# Editing a minibinder for a nuclear transport factor 2 family protein

The target is a nuclear transport factor 2 family protein from Actinomycetes. Its binding site spans strands bearing Ser39, Gln78, Val100, Ala102, Glu110, Val112 and Phe114, loops bearing Pro41, Pro42 and Asn76, and a helix bearing Asp118, His119 and Leu122.

Target sequence: MRKLGDAHVRKLVTGFATALERGDADALVALLTEDVTWSMPPMAHWYSGLEAVADFALQVPMTRCPSWRTLPTSANGQPAVAFYLGADPTGPHLAWSITVFALRGEHIAEIVTFLGPDHFPLLALPASV

The starting binder, a helical protein of 63 residues: MSEAEEMVRHYRRYGPDLYILQLKSTPEMKEFAIKVIEDALNDPNISEKDKETLREMLKRLKQ

All structures and outcomes here are computed, not measured in an assay. Each step edits the working design, the best binder so far, which changes only where stated.

## 1. Pro16→Ala/Lys35→Ser

Briefly, what does Pro16→Ala/Lys35→Ser do to binding?

It is predicted to impair it severely. Binder Pro16, in helix 2, grazes target Asn76, while Lys35, in helix 3, has no lasting target contact. The variant cannot be placed reliably on the target. Such sparse contacts do not explain the loss, and neither edit can be singled out.

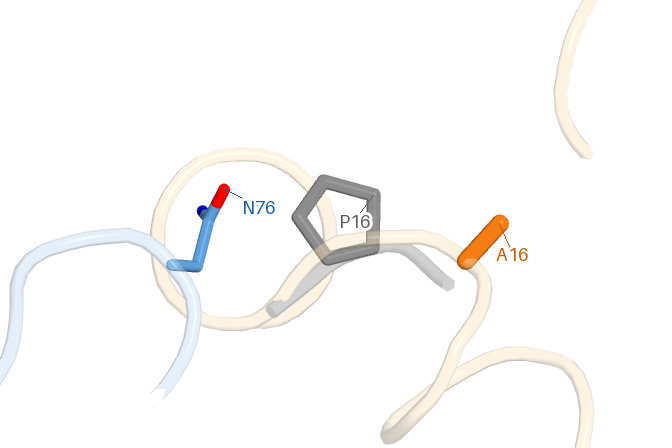
Pro16→Ala near target Asn76, with the old side chain gray, the new one orange and target residues blue. Only one of the repeated predictions is pictured each time, with dashes for its possible hydrogen bonds; the text goes by what most predictions agree on, which may be fewer bonds.

## 2. His10→Gln

Is His10→Gln a good idea or a bad one?

Neither, really: predicted binding holds steady. In helix 1, histidine only brushes target Ser39, Glu110 and Val112. Glutamine's amide can both donate and accept hydrogen bonds and forms one with Ser39, without evident benefit. The edit is not kept.

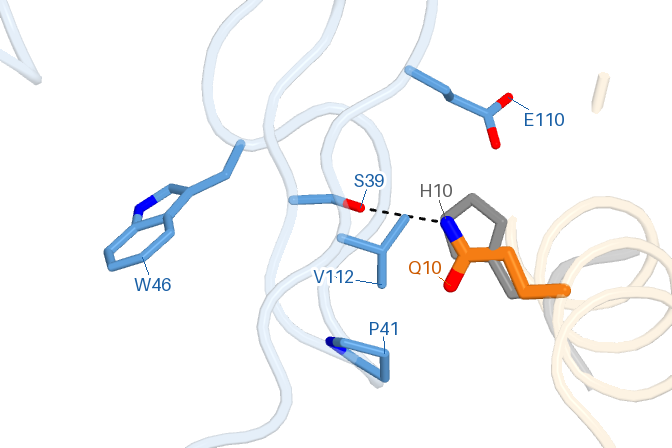
His10→Gln with target Ser39, Glu110 and Val112.

## 3. Leu21→Tyr/Leu23→Lys

What is the expected effect of Leu21→Tyr/Leu23→Lys?

Binding is expected to diminish greatly. Both leucines lie in helix 2, Leu21 against target Asp118, His119 and Leu122, and Leu23 against target Pro42. No convincing complex emerges. Either added bulk at 21 or a charge beside the nonpolar proline could be responsible.

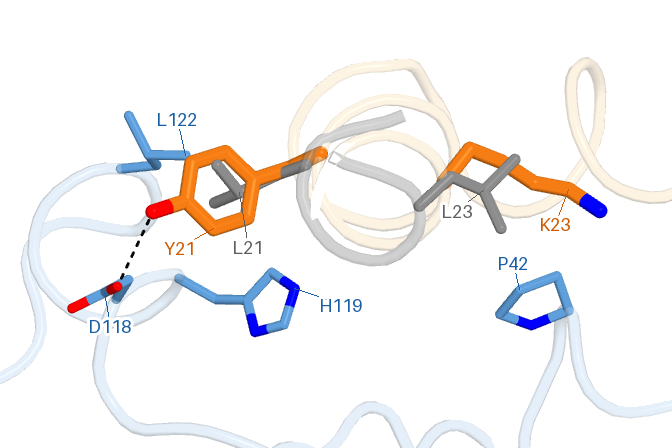
Leu21→Tyr/Leu23→Lys with target Pro42, Asp118, His119 and Leu122.

## 4. Phe32→Met

Would Phe32→Met make the binder bind any differently?

Yes, far more weakly, by prediction. Phe32 in helix 3 rests on target Pro42, and with methionine the binding arrangement becomes uncertain. Aromatic rings pair well with proline, and a flexible chain probably cannot supply the same flat surface.

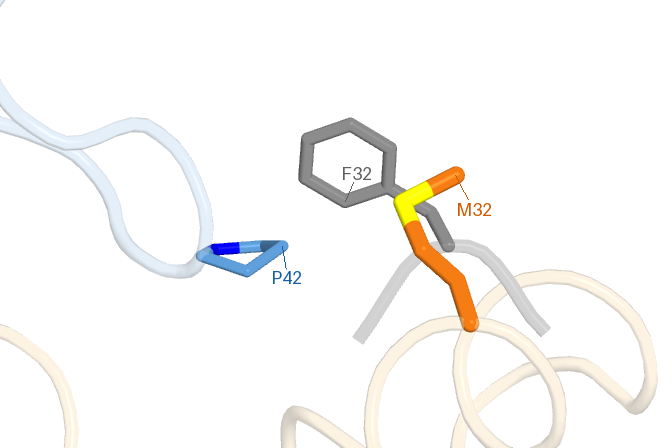
Phe32→Met beside target Pro42.

## 5. Tyr19→Ile/Leu21→Phe

Up, down or flat: where does Tyr19→Ile/Leu21→Phe send binding?

Far down, in the model. Tyr19 in helix 2 lies against target Pro41 and Phe114, while Leu21 meets the target helix. The variant finds no dependable position. Removing one ring or adding the other may spoil the fit.

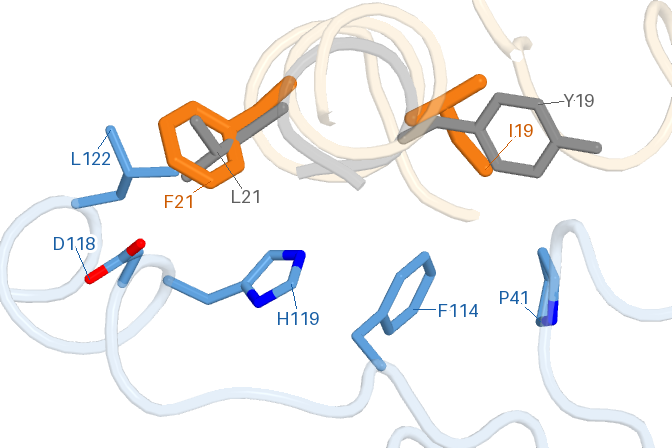
Tyr19→Ile/Leu21→Phe with target Pro41, Phe114, Asp118, His119 and Leu122.

## 6. Leu23→Asn

In short, how does Leu23→Asn affect binding?

It sharply impairs predicted binding. Leucine covers target Pro42, whereas the asparagine variant has no reliable docking arrangement. A polar amide is probably a poor partner for proline's hydrocarbon ring, and asparagine also favors helices less.

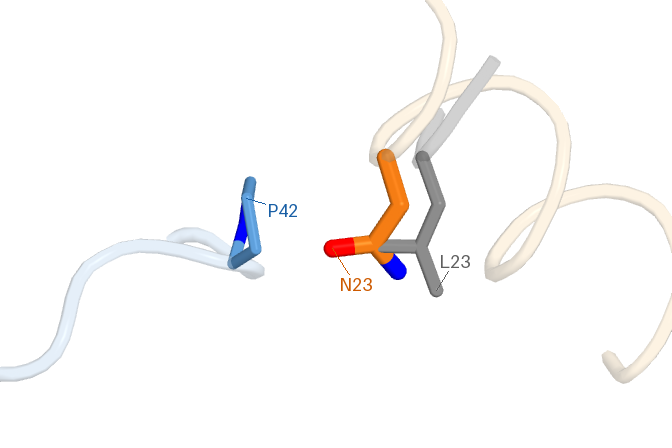
Leu23→Asn beside target Pro42.

## 7. His10→Gln/Arg13→Leu

His10→Gln/Arg13→Leu: good idea or bad?

Good idea: predicted affinity rises, and this becomes the working design. Gln10 again hydrogen-bonds to target Ser39. In helix 1, Leu13 gives up arginine's hydrogen bond to target Gln78 and its contact with Ala102, but still touches Gln78 and keeps the backbone hydrogen bond to Asn76. Binder Tyr14 now reaches Gln78 too.

Since Gln10 alone made little difference, the gain seems to come from Leu13 or the pairing. An uncharged side chain may settle more easily here.

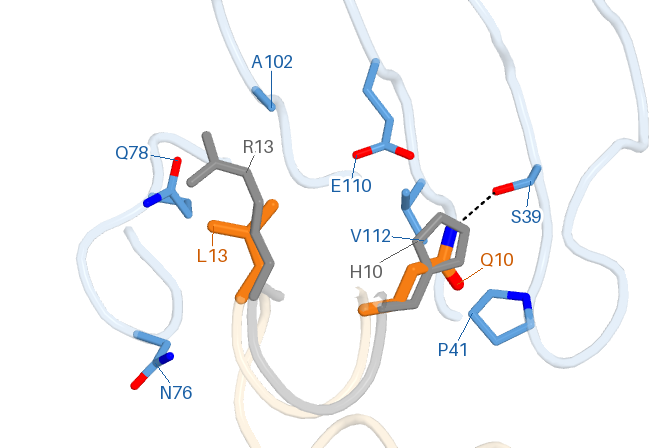
His10→Gln/Arg13→Leu with target Ser39, Asn76, Gln78 and Ala102.

## 8. Tyr19→Asn/Leu23→Ile

What should be expected of Tyr19→Asn/Leu23→Ile?

Binding is expected to fall steeply. The original residues cover target Pro41, Phe114 and Pro42, and the variant yields no trustworthy complex. Asparagine lacks tyrosine's broad ring, while isoleucine branches close to the backbone and may crowd the helix. Their effects cannot be separated.

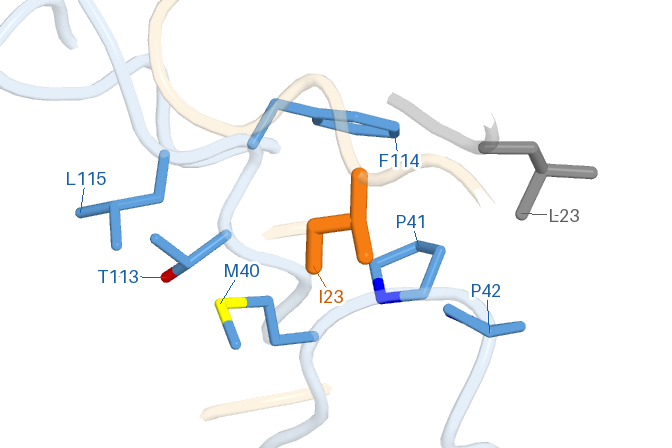
Leu23→Ile, laid onto the earlier design's pose, near target Pro41, Pro42 and Phe114.

## 9. Leu21→Tyr

Would Leu21→Tyr alone change binding?

Yes, it is predicted to be much weaker. Tyrosine touches the same target residues as leucine: Asp118, His119 and Leu122. Elsewhere, binder Leu18 gains target Ile98, but binder Tyr14 loses Gln78 and Phe114, and binder Gln22 loses its hydrogen bond to the Leu115 backbone. The larger ring may shift the binder, which could also account for step 3.

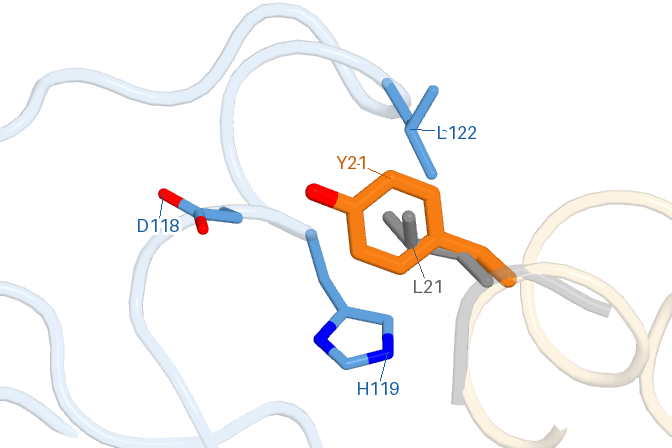
Leu21→Tyr with target Asp118, His119 and Leu122.

## 10. Leu23→Ala

Does Leu23→Ala move binding up, down or not at all?

Up, by prediction, and the edit joins the working design. Alanine still touches target Pro42. Binder Glu6, Tyr14 and Leu18 gain contacts with target His45, Ala102 and Leu122, respectively. In exchange, binder Tyr14 stops packing against Glu110, Tyr19 leaves Phe114, and Gln22 loses its hydrogen bond to His119.

A small, nonpolar, helix-favoring residue may let the binder seat better. That fits the poor showing of asparagine and of the pairs containing lysine or isoleucine here.

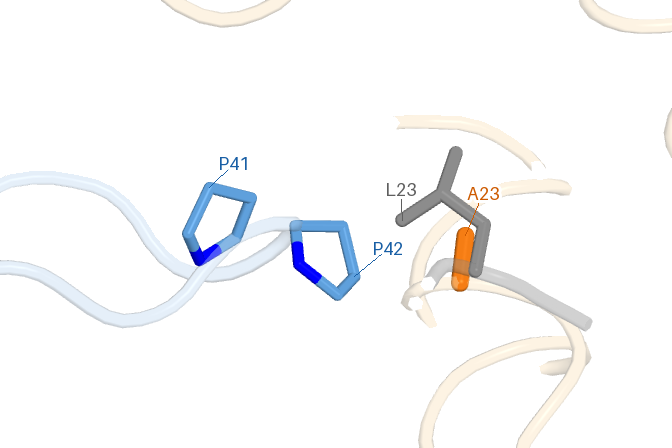
Leu23→Ala beside target Pro41 and Pro42.

## 11. Met29→Leu

Briefly, what does Met29→Leu do?

It has essentially no predicted effect and is not adopted. In helix 3, leucine keeps methionine's contact with target Pro42 and adds Met43. Either nonpolar side chain appears adequate.

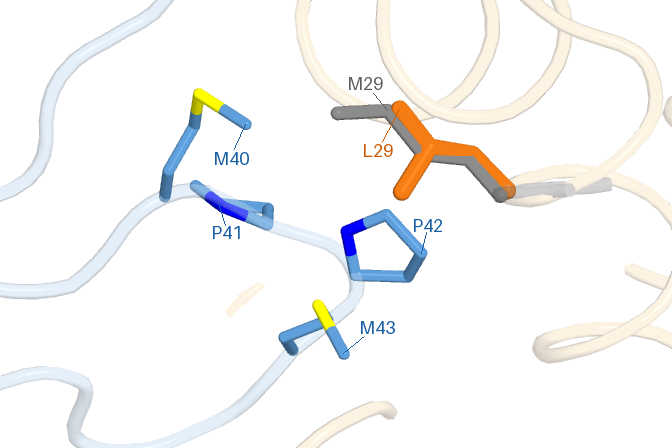
Met29→Leu with target Pro42 and Met43.

## 12. Tyr14→Leu

Is Tyr14→Leu a good or a bad idea?

A bad one: modelled binding drops sharply. From helix 1, tyrosine spreads over target Gln78, Val100, Ala102, Val112 and Phe114 and hydrogen-bonds to Glu110. Leucine has neither the ring nor the hydroxyl, which probably explains why no credible complex forms.

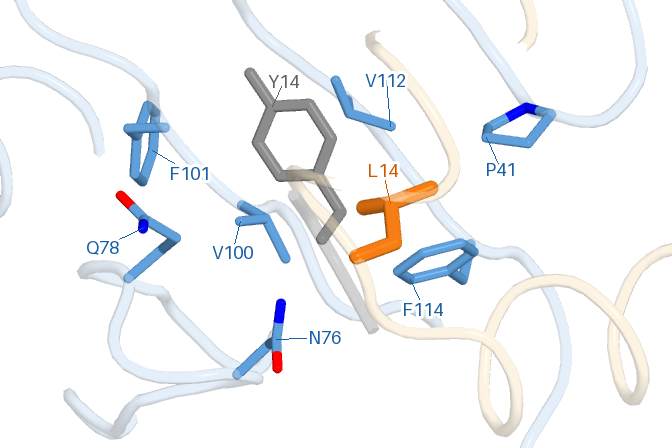
Tyr14→Leu with target Gln78, Val100, Val112 and Phe114.

## 13. Leu13→Met

What effect is expected from Leu13→Met?

Little or none, so leucine stays. Methionine preserves the contact with target Gln78 and the backbone hydrogen bond to Asn76, while binder Tyr14 regains packing against Glu110. The position seems to accept either uncharged, nonpolar chain.

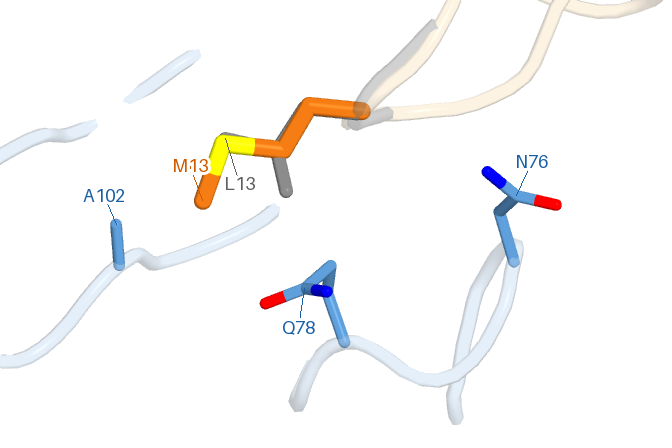
Leu13→Met with target Asn76, Gln78 and Ala102.

## 14. Met1→Ser/Met29→Leu

Would Met1→Ser/Met29→Leu bind any differently from the working design?

Yes, much more weakly in the prediction. Position 1, at the binder's tip, has no persistent target contact before or after, and Leu29 again touches target Pro42 and Met43. Binder Glu6 loses target His45, Leu13 gains Ala102, and Tyr14 trades Gln78 and Ala102 for Pro41. Leu29 alone was neutral, implicating Ser1 or the combination, but the contacts give no clear reason.

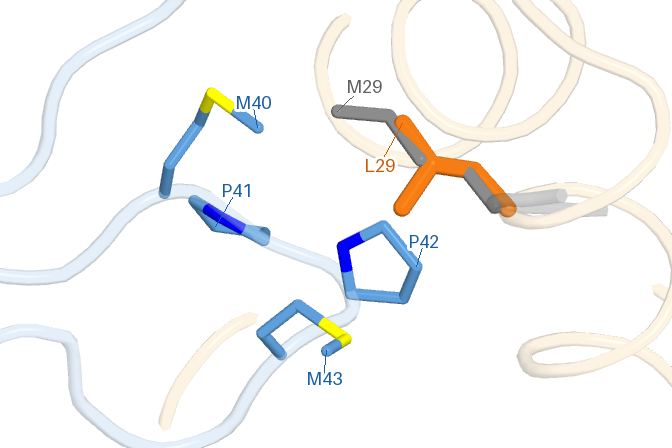
Met29→Leu with target Pro41, Pro42 and Met43.

## 15. Tyr14→Trp/Gln22→Trp

Up, down or flat for Tyr14→Trp/Gln22→Trp?

Far down, as computed. Tyr14 covers the target's strands. Gln22, in helix 2, hydrogen-bonds to the backbone of target Pro41, Thr113 and Leu115 and lies against Pro41, Phe114 and His119. The variant cannot be docked with confidence. Tryptophan may be too bulky, or unable to reproduce the hydrogen bonds, at either position.

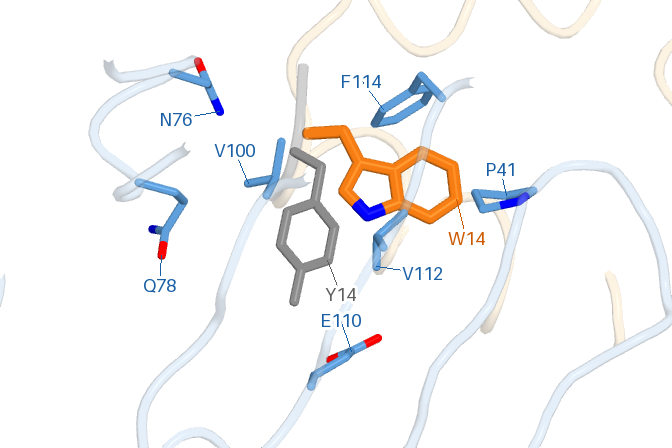
Tyr14→Trp with target Gln78, Val100, Glu110, Val112 and Phe114.

## 16. Phe32→Leu

In brief, how does Phe32→Leu affect binding?

It is predicted to impair it greatly. Leucine still touches target Pro42 and Met43, but binder Glu6 loses Ala44 and His45, and binder Gln10 loses its hydrogen bond to Ser39. New contacts from binder Leu13, Tyr14 and Gln22 do not compensate. Together with step 4, this suggests that the ring matters beyond simply being nonpolar.

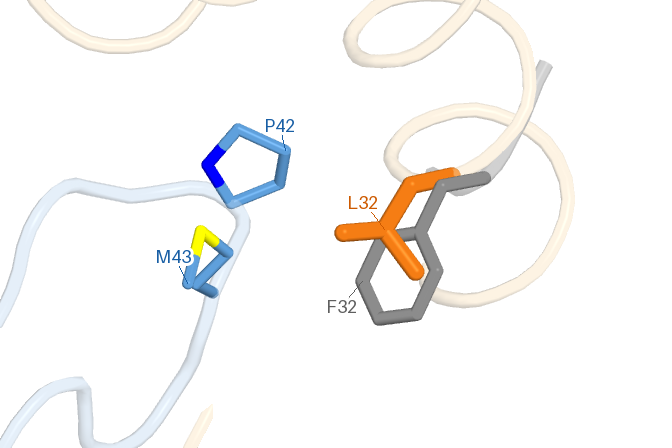
Phe32→Leu with target Pro42 and Met43.

## What this target wants

The best design comes from step 10 and carries His10→Gln/Arg13→Leu/Leu23→Ala. It is predicted to bind far better than the start, with a confidently modelled interface.

Final sequence: MSEAEEMVRQYRLYGPDLYILQAKSTPEMKEFAIKVIEDALNDPNISEKDKETLREMLKRLKQ

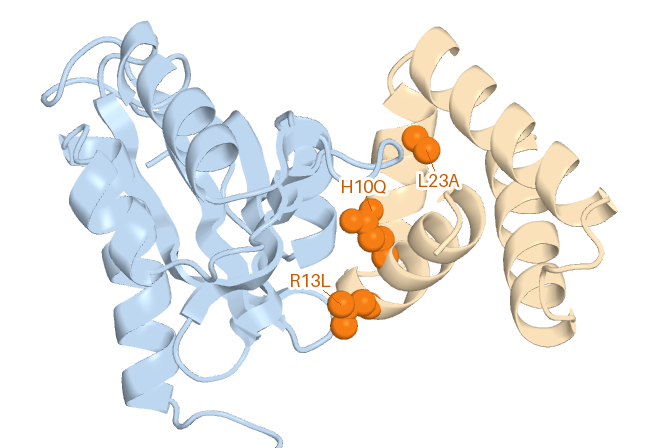
The final complex, with the target pale blue, the binder pale orange and side chains that differ from the start as orange spheres.

On the target's strands, the predictions favor binder Tyr14, with its ring on the nonpolar patch and its hydroxyl at Glu110, alongside a leucine or methionine at 13. Binder Gln10 bonds to target Ser39 but brings no gain alone. Binder Arg9's salt bridge to target Glu110 and Leu18's contacts with Phe114 and the target helix are present, though never edited.

Around target Pro41 and Pro42, the predictions favor small Ala23, aromatic Phe32, and methionine or leucine at 29. Binder Tyr19 and the hydrogen-bonding Gln22 look worth keeping, although each was changed only in a pair. Against the target helix, compact Leu21 is preferred.

The predictions argue against removing the rings at binder positions 14 and 32, adding an aromatic ring at 21, or placing a polar side chain at 23.